Mutating a nanobody against spore protein SP21

The target was spore protein SP21 from Myxococcota, possibly a single domain of it: MSTQTSPQSTPASKTVVHPLVDVLESDSEFLLVADLPGVNKDALGITVNGGQLELEAETETLDYRRSFALGDDVDLDAVEAKLEFGVLEVHLPKRAEAQVRKVPIKG

The starting nanobody, numbered sequentially along its chain, was: QVQLQESGGGLVQPGGSLRLSCAASGFTFYDYTAYWVRQAPGEGREWVSVILRIRGLTYYADSVKGRFTIARDNVKNTLYLLMDSLKSDDTAVYYCAAGLRAVDRAEDFDHWGQGTQVTVSS

Here is the predicted structure of the unmutated complex.
Amino acid sequence: MSTQTSPQSTPASKTVVHPLVDVLESDSEFLLVADLPGVNKDALGITVNGGQLELEAETETLDYRRSFALGDDVDLDAVEAKLEFGVLEVHLPKRAEAQVRKVPIKG
Amino acid sequence: QVQLQESGGGLVQPGGSLRLSCAASGFTFYDYTAYWVRQAPGEGREWVSVILRIRGLTYYADSVKGRFTIARDNVKNTLYLLMDSLKSDDTAVYYCAAGLRAVDRAEDFDHWGQGTQVTVSS
Repeated sequence: MSTQTSPQSTPASKTVVHPLVDVLESDSEFLLVADLPGVNKDALGITVNGGQLELEAETETLDYRRSFALGDDVDLDAVEAKLEFGVLEVHLPKRAEAQVRKVPIKG
Repeated sequence: QVQLQESGGGLVQPGGSLRLSCAASGFTFYDYTAYWVRQAPGEGREWVSVILRIRGLTYYADSVKGRFTIARDNVKNTLYLLMDSLKSDDTAVYYCAAGLRAVDRAEDFDHWGQGTQVTVSS
């Protein structure tokens, strides 16, 4: 039988860690790369809420937490993520109207 | 105090190869994400390859994938770009760059080299 005790009796709190993250930008997307050693897909949560990307992940001993502000140029409906061998890639495509266009110079 | 010095550019025929080098002083490449970035005439800057501080992972722009190889020599504190199968579209000034990234913000790069010209012309 599962026990439903007070919140205080949940397992001992884990150390909260901000994972190492890099962000790469191209003409068509931002790519966020996060180092999450020991994290499995079942223990990883990625949400977009109010223009924020929220990352939550855990191992037996650590809770990873990070939040990133997303610019208006990100197509929130097209965000995709991949986790392999403890490395998370989050693809943040730019909306078409936010992509860079060459501007001709007129005399 | 921090300096990045590129070398190895030049004129090459289509299909040729070049190796670019970037020697660093004042910091250690191993501790930073390092990039090769290029700028063709009349165009903005385009990153072409990166080696991350995160596990030394390498990424390439689609335009160069399979033709360019980024490498880092931690003993010599030098970043390399091996460029094979060069095309005229690869003509550009190539810059070495390294970034101290803020945990909550993406920054472009904190340190840039002066650039080295690569010209691919028949």

Every structure and every effect on binding described here was computed, and none was measured.

The first mutant was R55A+L57K, in the binder's CDR2 loop. Arg55 had formed a salt bridge with target Asp35 and a hydrogen bond to the backbone of target Phe85, and both it and Leu57 rested against target Val87. Predicted binding worsened. The mutant could not be placed reliably, but alanine could have made neither of arginine's polar contacts.

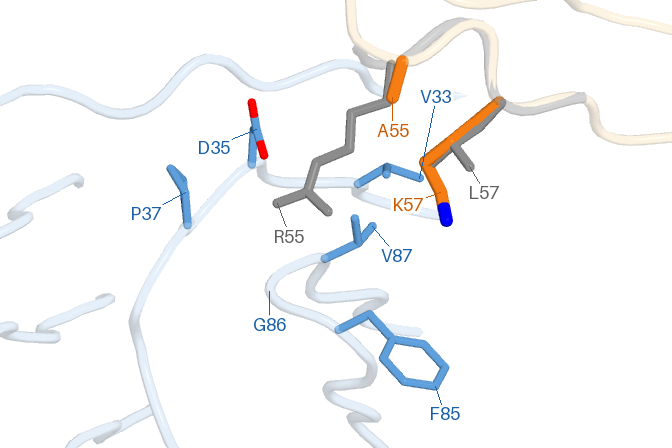
R55A+L57K near target Asp35, Phe85 and Val87, with old side chains gray, new ones orange and target residues blue. Throughout, dashed lines are the polar contacts of just the one model drawn; the text follows the consensus of the predictions, so the two can differ.

The starting design remained the current lead. In this binder, L52R+D104E replaced Leu52, which lay against target Asp22 and Val33, and Asp104, which had no consistent partner. The pair sharply reduced predicted binding and left the complex uncertain. Arginine may have fitted leucine's space poorly despite the nearby acid.

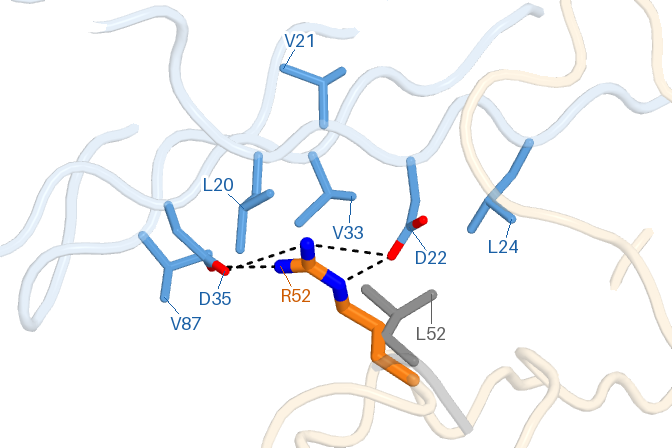
L52R beside target Asp22 and Val33.

Next came I54Y+R101Y. Binder Ile54 had nestled among target Leu20, Val21, Val33, Ala34 and Asp35, while Arg101, in CDR3, only grazed target Asp22. The computed outcome was a decline. No dependable contacts emerged, but a ring at position 54 may have crowded this largely nonpolar patch.

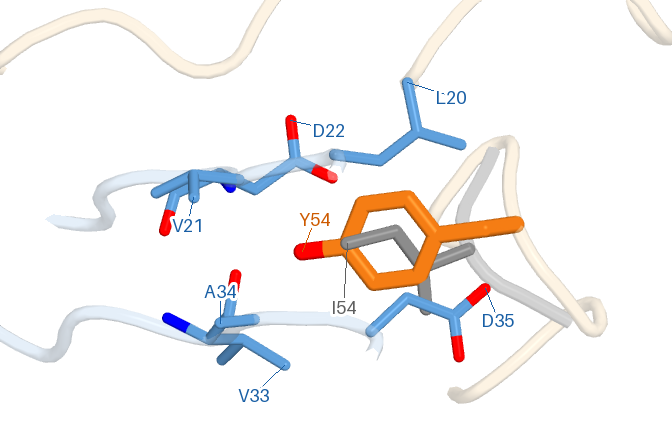
I54Y among target Leu20, Val21 and Val33.

R55G+R101Q removed both the bridge to target Asp35 and the arginine skimming target Asp22. Modelled binding worsened greatly, with no clear binding geometry. The lost bridge was a plausible cause, and glycine may also have loosened CDR2.

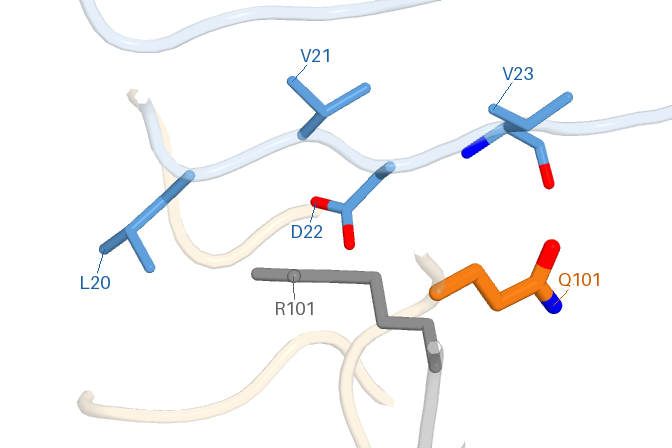
R101Q near target Val21 and Asp22.

L52R+R55I changed the binder residues facing target Val33 and Asp35, respectively, and reduced predicted binding. The new contacts were unresolved. CDR2 kept its net charge, which suggested that charge alone could not stand in for well-placed side chains.

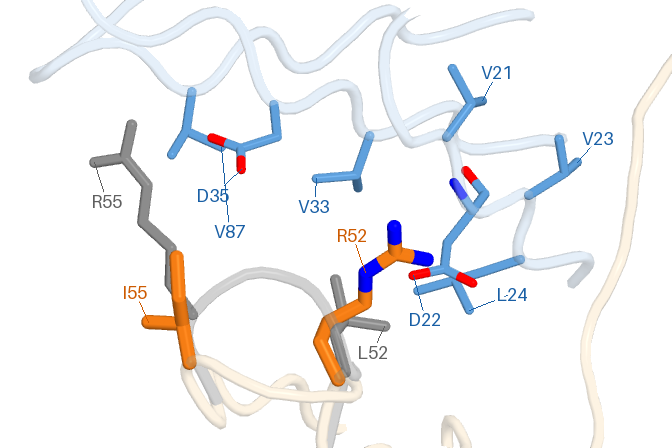
L52R+R55I with target Asp22, Val33 and Asp35.

Another change was R55G+R101E, again replacing the arginines that met target Asp35 and Asp22. The predicted outcome was a steep decline. Without a trustworthy structure, either the missing bridge or repulsion between binder Glu101 and target Asp22 could have explained it.

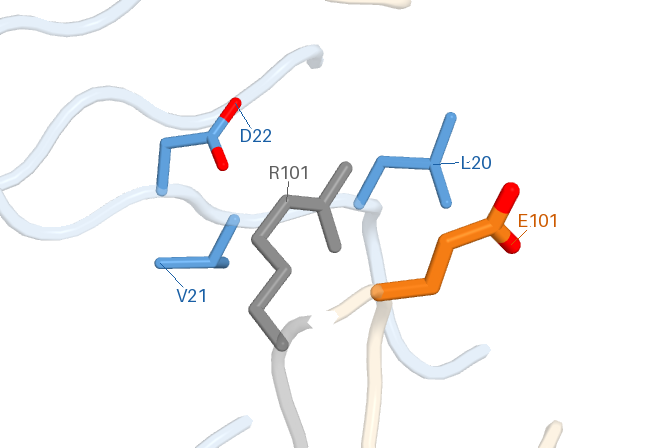
R101E near target Leu20, Val21 and Asp22.

R55A+R101E put alanine in place of the arginine paired with target Asp35, and glutamate in place of the one near target Asp22. Expected binding worsened greatly, and the binder's placement was again unclear. Since alanine fared badly too, glycine's flexibility seemed insufficient to explain the earlier losses.

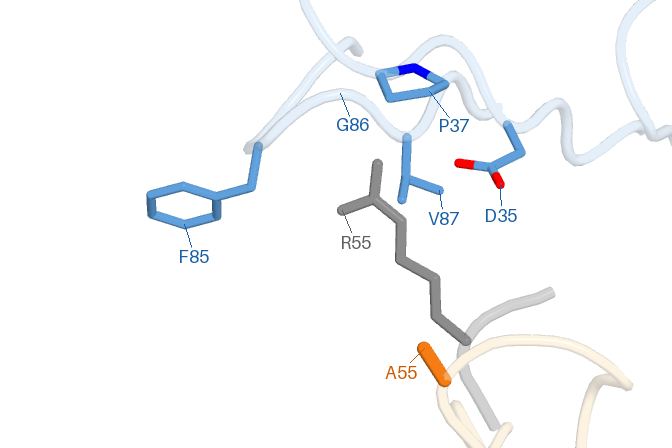
R55A beside target Asp35, Phe85 and Val87.

L52H+R101I altered the leucine lying against target Asp22 and Val33, along with the lightly engaged Arg101. It strongly reduced computed binding and gave no reliable arrangement. Histidine, like arginine, may have been too polar or wrongly shaped for position 52, though neither was tested alone.

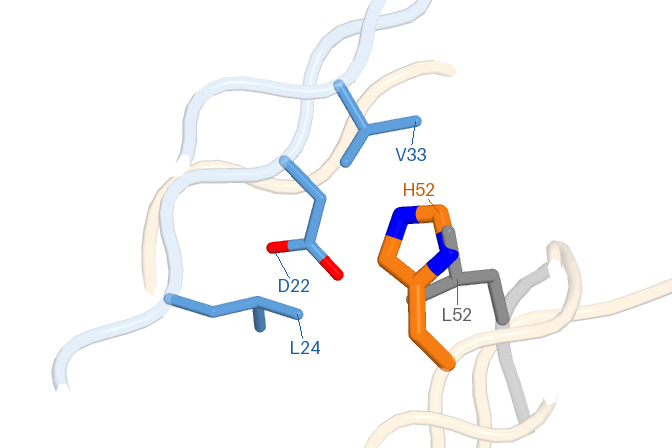
L52H with target Asp22, Leu24 and Val33.

The binder then received R101E+R105S, both in CDR3. Arg101 had brushed target Asp22, and Arg105 had no lasting contact. Predicted binding was essentially unchanged, and the current lead stayed. Glu101 only skimmed target Val21 and Asp22, while Ser105 found no regular partner. This tolerance of Glu101 pointed to the loss of Arg55 as the main problem when those positions had changed together.

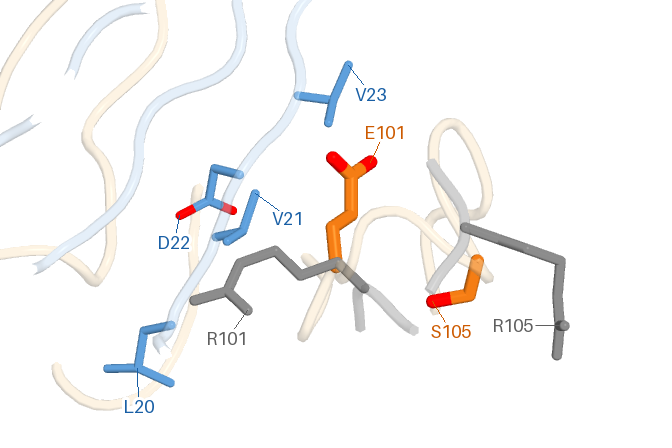
R101E+R105S with target Val21 and Asp22.

I54W+A106S enlarged the isoleucine seated among target Leu20, Val21 and Val33, and changed Ala106, which made no sustained contact. Modelled binding worsened. The geometry was uncertain, but the tryptophan and tyrosine results together suggested that this patch had little room for large rings.

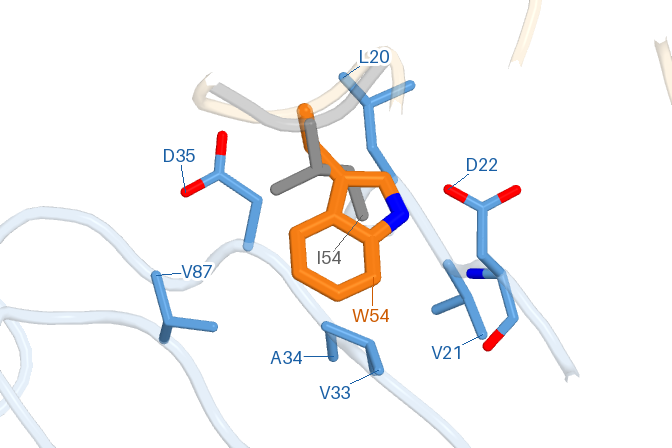
I54W among target Leu20, Val21 and Val33.

T33N+R101E replaced Thr33, a CDR1 residue hydrogen-bonded to target Asp22, and Arg101, which grazed the same aspartate. The pair boosted predicted binding and became the current lead. Asn33 kept the hydrogen bond, Glu101 had no consistent contact, and binder framework residue Trp47 gained packing against target Leu24. Asparagine's longer reach may have let the binder settle more favorably. Glu101 had looked neutral earlier, but with a different companion mutation, so the credit remained with the pair.

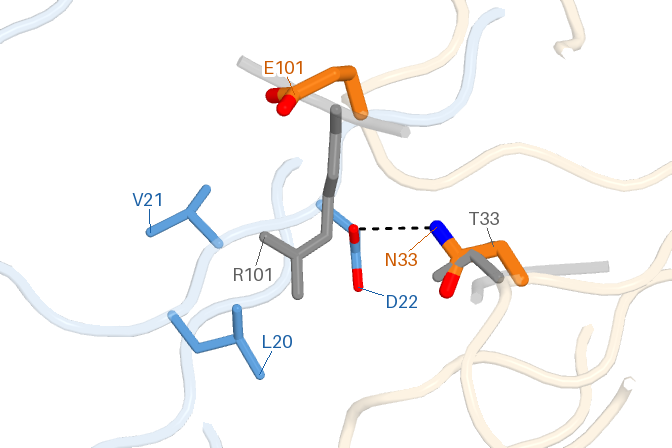
T33N+R101E near target Leu20, Val21 and Asp22.

On that background came D108Q+F109T, at CDR3 positions that did not regularly touch the target. The computed outcome was a decline. Neither new residue engaged the target either, so the contacts offered no explanation. Phe109 may have helped support the loop's shape.

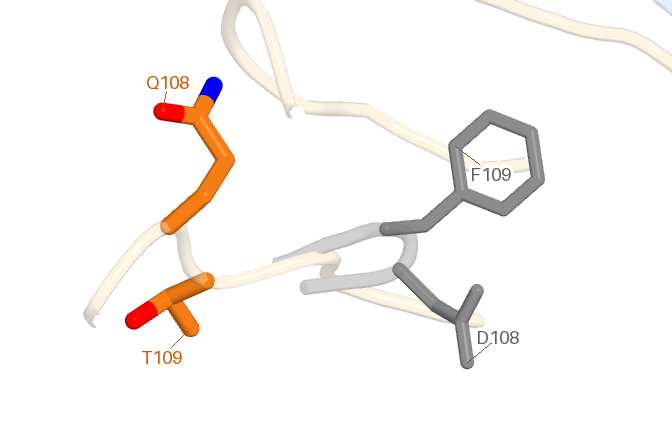
D108Q+F109T, with no target residue close enough to be drawn.

V50I+V103W enlarged binder Val50, which leaned on target Leu24, and binder Val103, which just reached target Val23. Predicted binding worsened greatly. Yet Ile50 still met Leu24, and Trp103 now lay against target Val23 and Phe68. The contacts did not explain the loss, although the added bulk may have strained the fit.

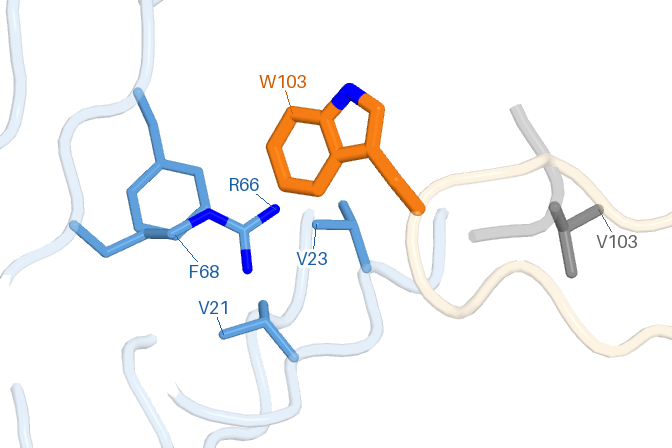
V103W beside target Val23 and Phe68.

Y35R+F109M replaced CDR1 residue Tyr35, which rested on target Leu24, and the unengaged Phe109. It reduced modelled binding. Arg35 formed a salt bridge with target Asp22 and a hydrogen bond to the backbone of target Val23, but the ring's contact with Leu24 disappeared, as did that of binder Ile54 with target Val21. The polar gains perhaps failed to repay the lost packing, and removing Phe109 may also have mattered.

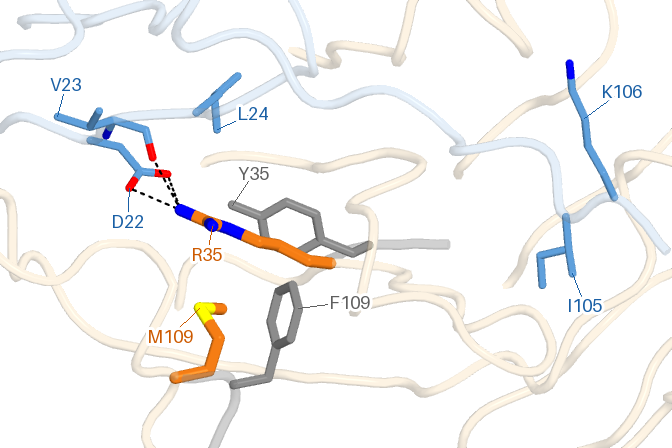
Y35R+F109M with target Asp22, Val23 and Leu24.

The next change was R55G+D104Y. Arg55 still bridged to target Asp35, and in the current lead Asp104 lightly touched target Val23. The expected outcome was a large decline. No dependable complex emerged, as with every other replacement of Arg55, strengthening the inference that it anchored CDR2.

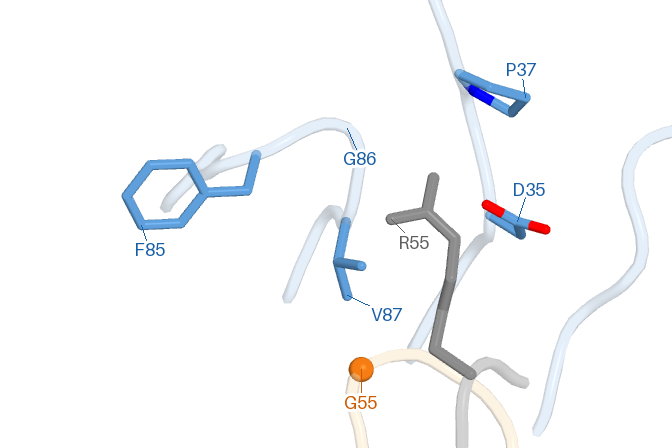
R55G near target Asp35, Phe85 and Val87.

R53L+L57P replaced CDR2 residues Arg53, salt-bridged to target Asp22, and Leu57, which sat against target Val87. Predicted binding worsened greatly, and the new contacts could not be established. Leucine could not preserve the charge pair, and proline may have distorted the backbone.

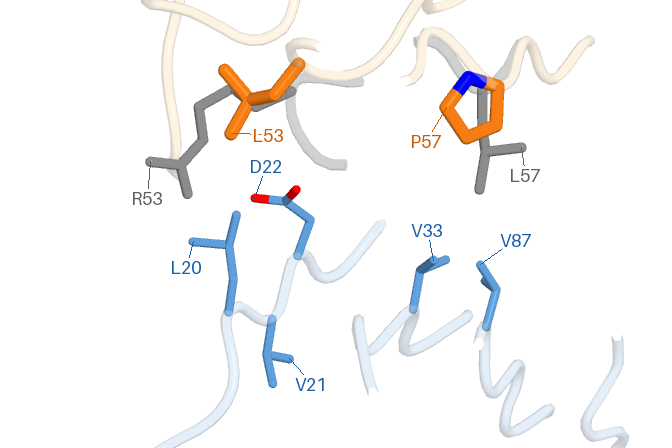
R53L+L57P with target Asp22 and Val87.

Y35F+D104G trimmed the hydroxyl from the tyrosine on target Leu24 and removed the acidic side chain brushing target Val23. This boosted computed binding, and both mutations joined the current lead. Phe35 kept the Leu24 contact, while Gly104 had no steady partner. Shedding polar groups beside nonpolar target residues may have lowered the cost of displacing water. That reading also fitted the Arg35 result, though neither mutation was isolated.

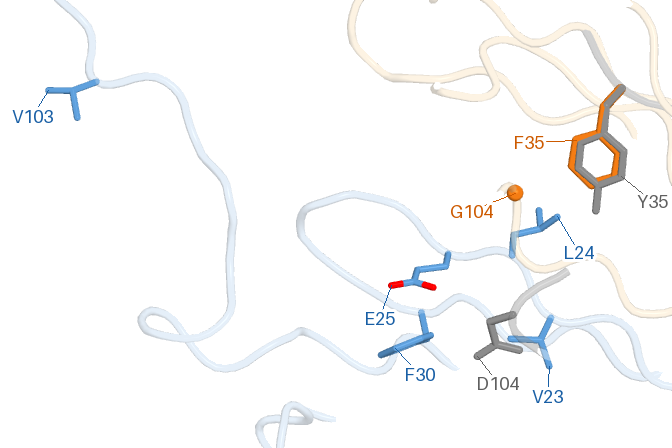
Y35F+D104G near target Val23, Leu24 and Glu25.

The binder then received N33T+L57R, restoring threonine where Asn33 hydrogen-bonded to target Asp22 and replacing the leucine on target Val87. The predicted outcome was a steep decline. Thr33 kept the hydrogen bond and pressed against Asp22, while Arg57 retained the Val87 contact and added a salt bridge with target Glu89. Binder Ile54 also reached Val87, but binder Arg105 lost a salt bridge that it made with target Glu25 in the current lead. The binder may have shifted unfavorably, though these contacts did not readily explain so large a loss.

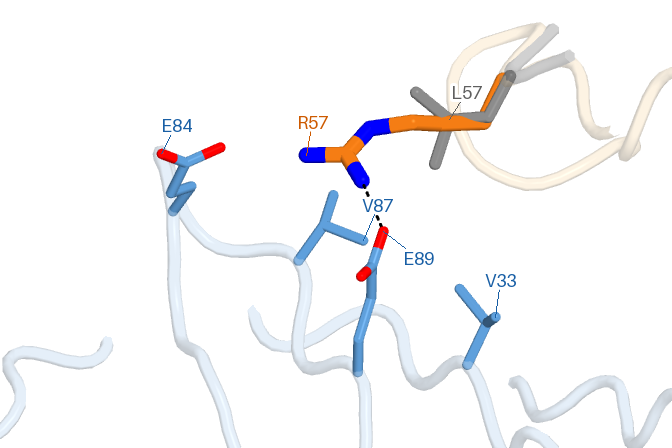
L57R beside target Val87 and Glu89.

The best design overall carried T33N+Y35F+R101E+D104G. It was predicted to bind far better than the starting nanobody, with moderate confidence in the modelled interface. Its sequence was: QVQLQESGGGLVQPGGSLRLSCAASGFTFYDYNAFWVRQAPGEGREWVSVILRIRGLTYYADSVKGRFTIARDNVKNTLYLLMDSLKSDDTAVYYCAAGLEAVGRAEDFDHWGQGTQVTVSS

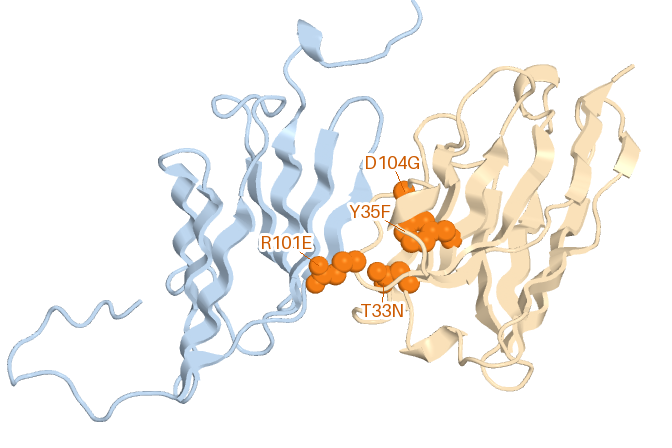
The final complex, with the target pale blue, the binder pale orange and the side chains of T33N+Y35F+R101E+D104G as orange spheres.

The predictions favored a binder that covered the target's nonpolar strand residues with closely fitting hydrophobic side chains. Binder Phe35, Trp47, Val50 and Tyr59 gathered around target Leu24, Leu52 and Ile54 met target Val33, and Leu57 covered target Val87. Polar contacts surrounded this core: Arg55 with target Asp35 and the backbone of Phe85 and Gly86, Asn33 and Arg53 with target Asp22, and Tyr59 with target Glu89. In the final model, binder Glu43, Glu101 and Arg105 also formed salt bridges with target Lys102, Arg66 and Glu25, respectively.

Because mutations came in pairs, preferences at single positions remained inferences. On that footing, the predictions favored leaving CDR2 intact, with arginines at 53 and 55 and its original aliphatic residues at 50, 52, 54 and 57. Around it they favored asparagine at 33 together with glutamate at 101, and a nonpolar ring at 35 together with glycine at 104. They disfavored mutants that removed Arg55 or Phe109, put large rings at 54 or 103, or traded hydrophobic side chains at 35, 52 or 57 for charged ones, even when a new salt bridge appeared.